The target was a Cyanovirin-N domain-containing protein from Aspergillus.

Target sequence: MALHKTCEHLQIIRRIDTTDLVADARNSSGRRIPNKIRLDDHIGAKDGRLVWGGQNFTHSAGQVFLEQTEHGAIMCAEMNKDGGSANRQELNLSDKIVNFDGQLRVV

Starting nanobody, numbered sequentially along the chain: QVQLQESGGGLVQPGGSLRLSCAASGDVDSIWYMGWYRQSPGKQRELVATINSDGDTDHVYSVKGRFTISRENAKNAWYLQMNSLKPEDTGVYYCHAITRRHSQSWGQGTQVTVSS

In silico complex, binder last:
Amino acid sequence: MALHKTCEHLQIIRRIDTTDLVADARNSSGRRIPNKIRLDDHIGAKDGRLVWGGQNFTHSAGQVFLEQTEHGAIMCAEMNKDGGSANRQELNLSDKIVNFDGQLRVV
Amino acid sequence: QVQLQESGGGLVQPGGSLRLSCAASGDVDSIWYMGWYRQSPGKQRELVATINSDGDTDHVYSVKGRFTISRENAKNAWYLQMNSLKPEDTGVYYCHAITRRHSQSWGQGTQVTVSS
């Protein structure tokens, strides 16, 4: 089931060195199940770009926020480059995070 | 709605300890994250430590090993144990909550002064 269509209260929470995705994910019985994913376990930074399959992207990130659209839950981040200039990056979390019957999983 | 009240601040000598408390009331079951922020004179409020609903904690590098955030579920209370205090730790400390409805709540703050 699609992340952005089946979750309520979907948000990202920036902590100190990590960023979490939290939501109430709907299951097949209509119950809303609390879920948390540590995004830094699944997303990294490479050459100022967000990449799936990496780690610890938050260490290279400035501002991070979530933009919910009809096509996905888009994480937007200002990623640091050499020389201190920021570079806006976007990653559609709905591309890899799916709702399996009230459990969010990275696929 | 969640209401937060800090306590435990005060004047302490360098090297001393304080324990800050944050009591939560209202819709406490909606709280996903709690944090402690501090605001030093002439500076912006900065995040010091966070704890999630699973008890997982993190702390800013400058307080690692000296400060510990914790939770006491039976009392709906959160703590910041502050050890080896330095003059740089002086400021107003705020308890902060983030709820599942994107709402945020702040306490009124408690003053910590570290001075000889």

All structures and binding effects here were predicted rather than measured, and may be mistaken.

The swap R100S, in the binder's CDR3, was predicted to leave it binding less tightly than the starting design. R100 had formed a salt bridge with the target's D24 and a backbone hydrogen bond with its Q11. Short, neutral serine only grazed D24, and neighboring binder residue T99 also lost its bond to Q11, suggesting a loosened loop. The starting design remained the reference, meaning the best design so far.

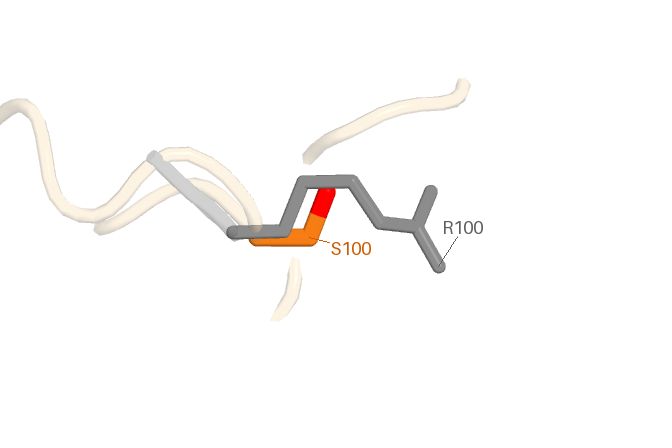
R100S, with the old binder laid onto the new pose, the old side chain gray and the new one orange; target residues, blue in the close-ups, are too distant to be drawn here. Each close-up shows one of several predicted models, with close polar atoms joined by dashes; some don't hold up in repeat predictions, and the text doesn't count them.

In the R100N design, the predicted bond with the target was far weaker than in the reference. Asparagine lacks the reach and charge that arginine had offered the target's D24, but this design could not be placed reliably on the target, so its contacts could not explain the size of the drop. R100 stayed.

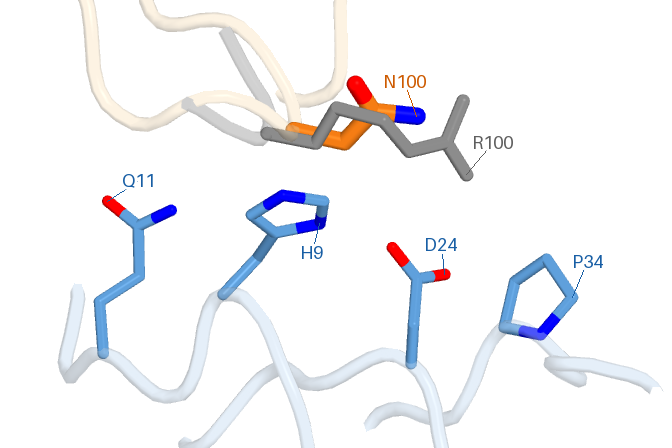
R100N, laid onto the earlier design's pose, with target residues H9, Q11, D24 and P34.

Per the model, T50N and H59Y together probably lowered affinity. In CDR2, N50 kept threonine's hydrogen bond to the target's R15, and Y59 remained at the fringe, brushing I16 and now D17. Binder residue D58, however, lost its salt bridge to R15 and sat near the like-charged D17 of the target. That may have been the cost, though neither swap could be blamed alone. Both were dropped.

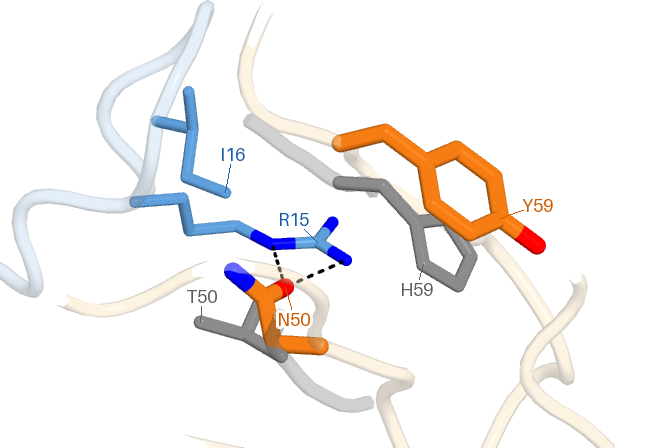
T50N and H59Y, with target residues R15 and I16.

Against the reference, N52D in CDR2 likely won on predicted binding. Asparagine had simply rested against the target's K36. Aspartate, similar in size but negative, formed salt bridges with both R15 and K36. In this setting, those attractions apparently outweighed its closeness to the target's acidic D20. This design became the reference.

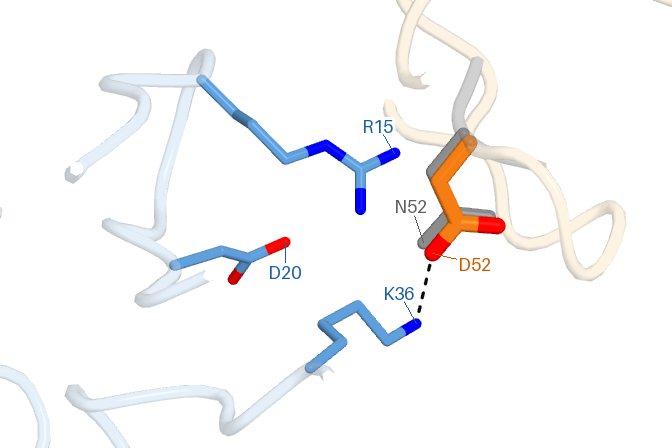
N52D, with target residues R15, D20 and K36.

Judged against that reference, the D58E design had a firmer predicted hold. In CDR2, D58 had lain against the target's R15 and I16, with a salt bridge to the former and a hydrogen bond to the latter's backbone. Glutamate kept these and reached farther along the loop, bonding to the backbones of D17 and T18 and to the T18 side chain. Its extra carbon seemed to allow a better fit, despite D17's negative charge. Meanwhile, the binder's W32 traded target residues Q11 and A23 for P34, N35 and K36. E58 joined the reference.

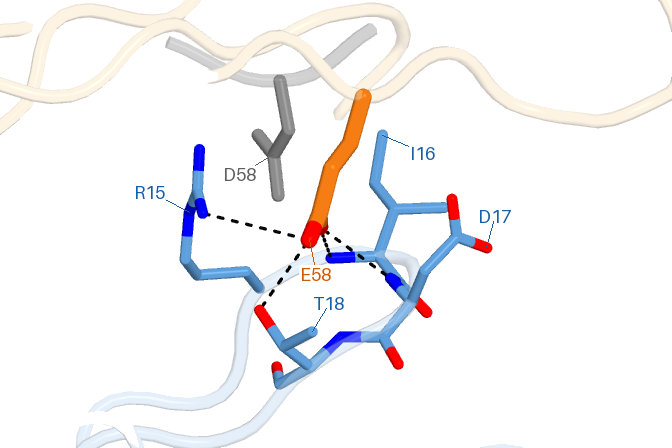
D58E, with target residues R15, I16, D17 and T18.

The paired CDR3 swaps R100K and H102R were predicted to leave the binder gripping more tightly. By now R100 lay against the target's P34, and lysine did the same. H102 had touched the target's H9 and hydrogen-bonded to Q11 and D24. Arginine bonded to Q11 and the H9 backbone, lay against Q11 and V22, and formed a salt bridge with D24. The contacts pointed toward position 102, but the swaps were not tested separately. Both were carried forward.

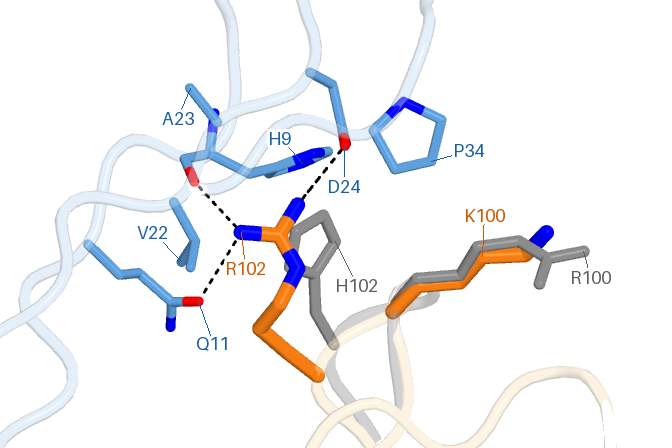
R100K and H102R, with target residues H9, Q11, V22, A23, D24 and P34.

In the W32Y design, the computed bond was much weaker than in the reference. This CDR1 tryptophan had spanned the target's V22, P34, N35 and K36, whereas tyrosine reached only V22. The binder's S53 also lost its hydrogen bond to K36. A single aromatic ring seemed too small to cover this patch, and W32 stayed.

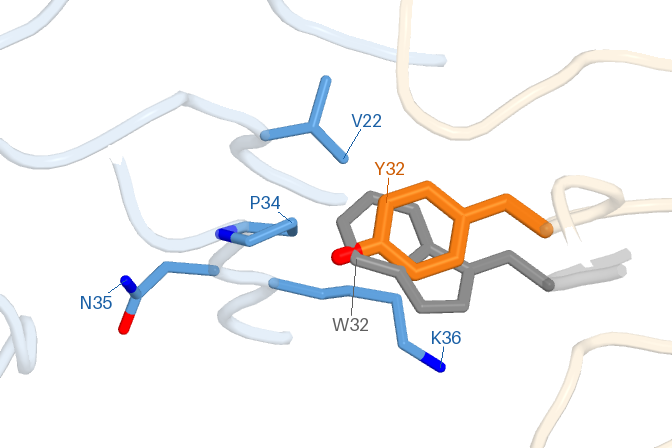
W32Y, with target residues V22, P34, N35 and K36.

Per the model, the reverse swap D52N probably left affinity about unchanged. In the current reference, D52 formed salt bridges with the target's R15 and R38, close to its D20. Asparagine made no lasting contact, and the binder's E58 lost its salt bridge to R15, while its T50 gained a hydrogen bond there. Relief from D20's repulsion may have offset the losses. The earlier benefit of aspartate therefore seemed to depend on the rest of the design. D52 was retained.

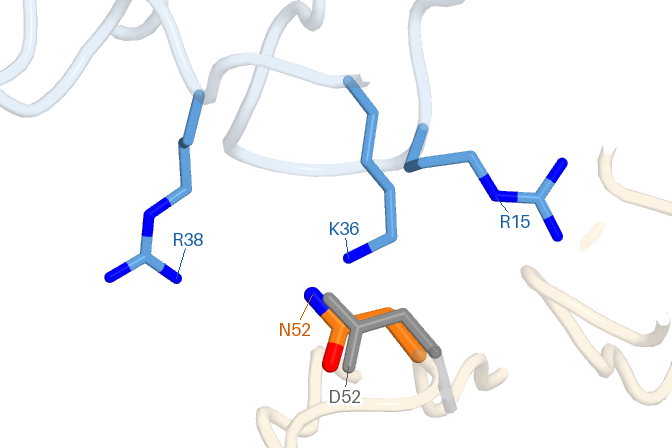
D52N, with target residues R15, K36 and R38.

Against the reference, Y33V in CDR1 likely lost on predicted binding, and by a wide margin. Tyrosine had nestled against the target's I13, R15 and D20 and hydrogen-bonded to D20. Valine touched only R15. It is hydrophobic, but presumably lacked both the reach to fill this site and a polar tip for D20. Y33 stayed.

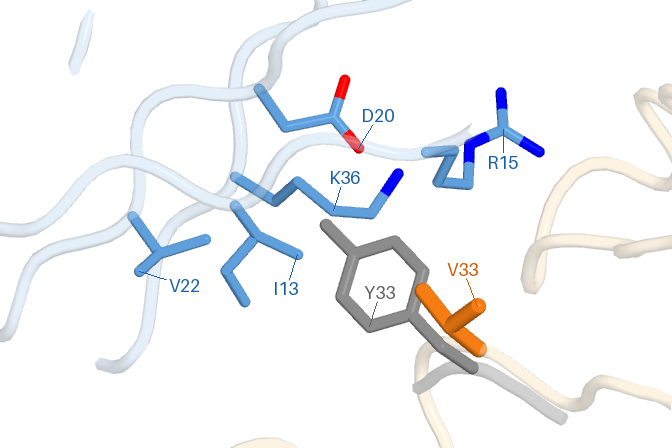
Y33V, with target residues I13, R15, D20, V22 and K36.

With Y33R and D52G together, the modelled hold was far looser than the reference's. The swaps removed the ring beside the target's I13 and D20, along with the acid that paired with its R15 and R38. A new positive charge near those arginines could be unfavorable, but no reliable bound arrangement emerged to test that idea or separate the swaps. Neither was kept.

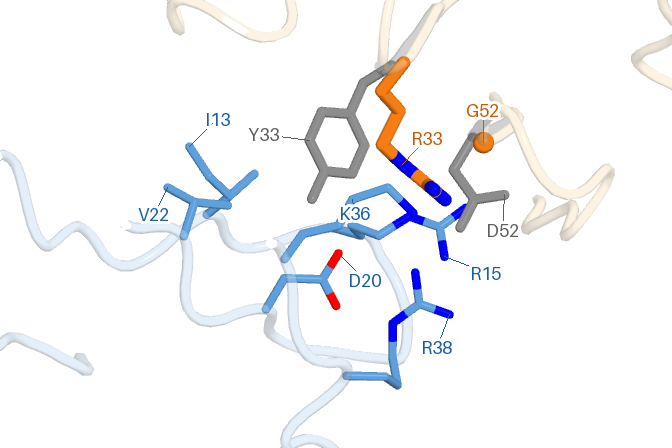
Y33R and D52G, laid onto the earlier design's pose, with target residues I13, R15, D20, V22, K36 and R38.

Combining Y33F with T50H was predicted to leave the binder much less tightly bound. Phenylalanine preserved the ring's contacts with the target's I13, R15 and D20 and added K36, but had no hydroxyl to bond with D20. T50 had touched the target's R15 and I16, while the bulkier histidine kept only R15. Either loss could have mattered, and a new salt bridge from binder K64 to target D17 did not rescue the design. The reference stood.

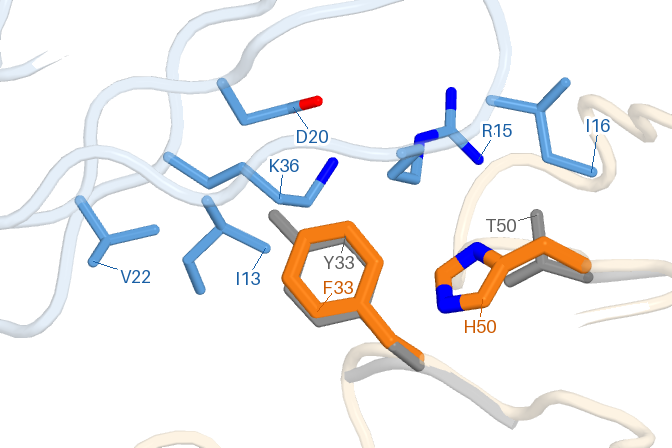
Y33F and T50H, with target residues I13, R15, I16, D20, V22 and K36.

In the Y33T design, the predicted bond was far weaker than in the reference. Threonine merely skimmed the target's R15, giving up tyrosine's contacts with I13 and D20. The binder's T50 also came away from R15 and I16. A hydroxyl on so short a side chain apparently could not stand in for one at the end of a ring. Y33 was kept.

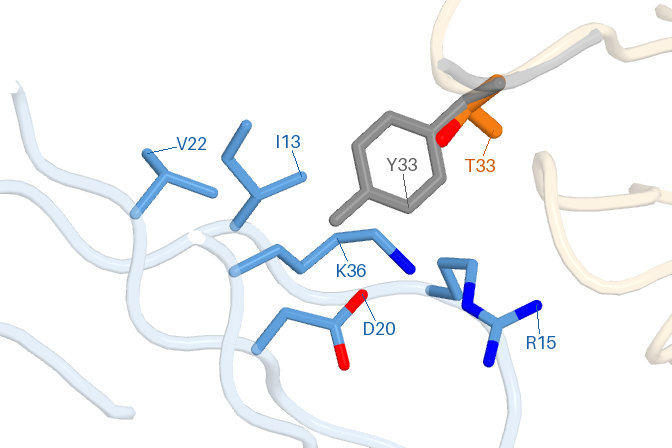
Y33T, with target residues I13, R15, D20, V22 and K36.

Per the model, R102K probably lowered affinity sharply. Lysine preserved the positive charge, yet only rested against the target's Q11. The salt bridge to D24, the hydrogen bonds to H9 and Q11, and the contact with V22 all disappeared. This suggested that arginine's broad, flat tip, which can donate hydrogen bonds in several directions, mattered beyond its charge. R102 stayed.

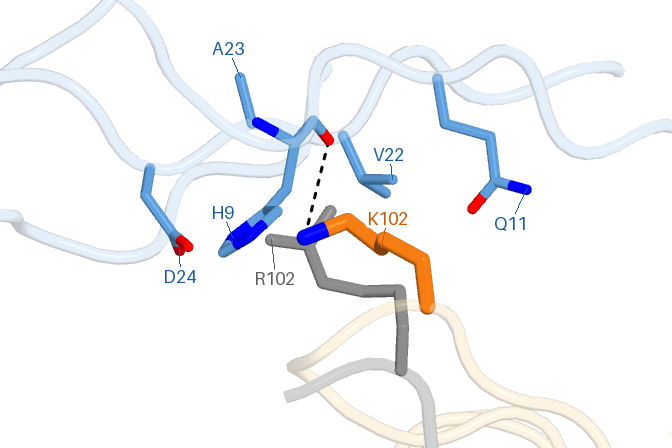
R102K, with target residues H9, Q11, V22, A23 and D24.

Against the reference, Y33M with D56T likely lost heavily on predicted binding. Methionine still touched the target's I13 and R15, but not D20. In CDR2, D56 had made a salt bridge with the target's R38 and a backbone hydrogen bond with R15. Threonine touched and hydrogen-bonded only to R38. The result fitted a need for tyrosine at 33, although the lost acid could also have contributed. Both swaps were discarded.

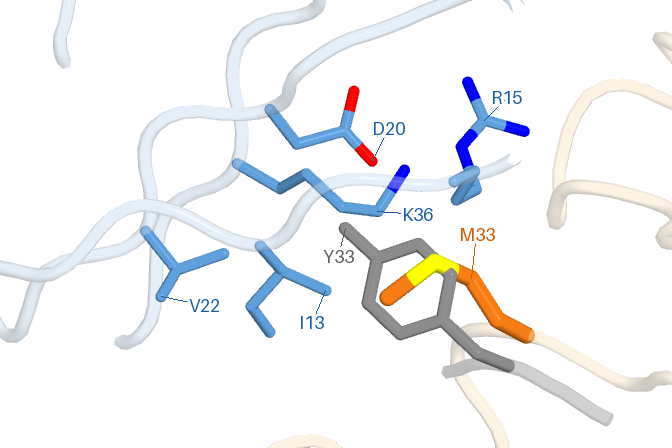
Y33M, with target residues I13, R15, D20, V22 and K36.

Judged against the reference, the R102E design's predicted hold was looser. Glutamate kept none of arginine's contacts with the target's H9, Q11, V22 and D24, and found no stable partner. An acid would be expected to suit D24 poorly, but the contacts did not explain why reversing the charge cost less than lysine had. R102 remained.

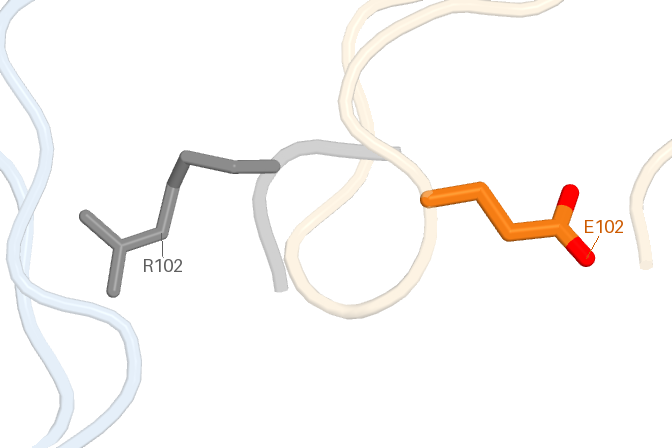
R102E, with the old binder laid onto the new pose and no target residue near enough to be drawn.

The CDR2 swap D54F was predicted to leave the binder attached less tightly. Aspartate had formed a salt bridge with the target's K36. Phenylalanine instead lay across P34, N35 and K36, and the binder shifted, its W32 leaving those same residues for H9, Q11 and A23. The new ring seemed to displace tryptophan while also sacrificing a charge pair. D54 stayed.

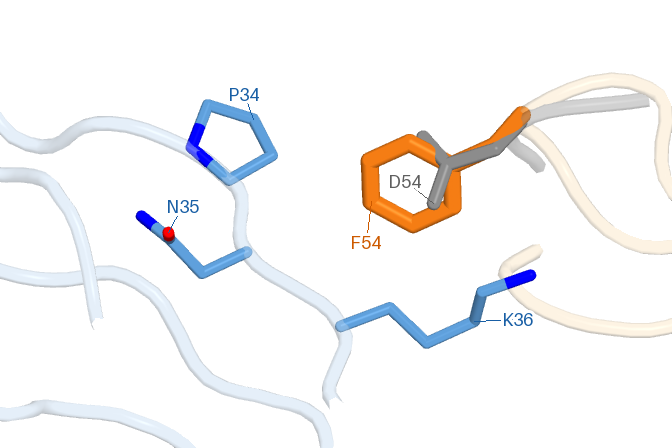
D54F, with the old binder laid onto the new pose, and target residues P34, N35 and K36.

The best design overall carried N52D, D58E, R100K and H102R. It was predicted to bind far better than the starting nanobody, with a confidently modelled interface.

Final sequence: QVQLQESGGGLVQPGGSLRLSCAASGDVDSIWYMGWYRQSPGKQRELVATIDSDGDTEHVYSVKGRFTISRENAKNAWYLQMNSLKPEDTGVYYCHAITKRRSQSWGQGTQVTVSS

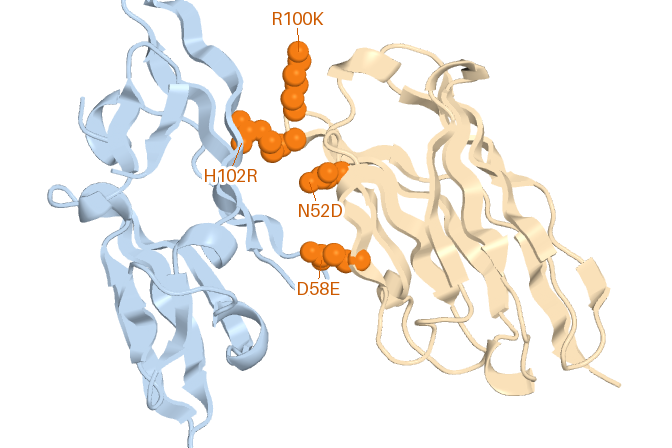
The final complex, with the target pale blue, the binder pale orange and the side chains that differ from the start as orange spheres.

For this target, the predictions favor large aromatics in the binder's CDR1: tryptophan at 32 to span the target's V22 and P34 to K36, and tyrosine at 33 to cover I13 and R15 while bonding to D20. In CDR2, they favor acids facing the target's basic R15, K36 and R38. Glutamate at 58 also reaches the loop from I16 to T18, aspartate at 54 pairs with K36, and aspartate at 56 pairs with R38, though that position was never changed alone. At 52, aspartate and asparagine were comparable once the other swaps were in place. In CDR3, the predictions favor arginine at 102 for the target's H9, Q11 and D24, alongside a long basic residue at 100.

They argue against smaller side chains at 32 or 33, lysine or glutamate at 102, and phenylalanine at 54. Short neutral residues at 100 fared poorly in the starting design, and larger ones at 50 did so in combination with other swaps. Even conservative swaps were predicted to be costly where they gave up the reach or hydrogen-bonding shape that the site seemed to need.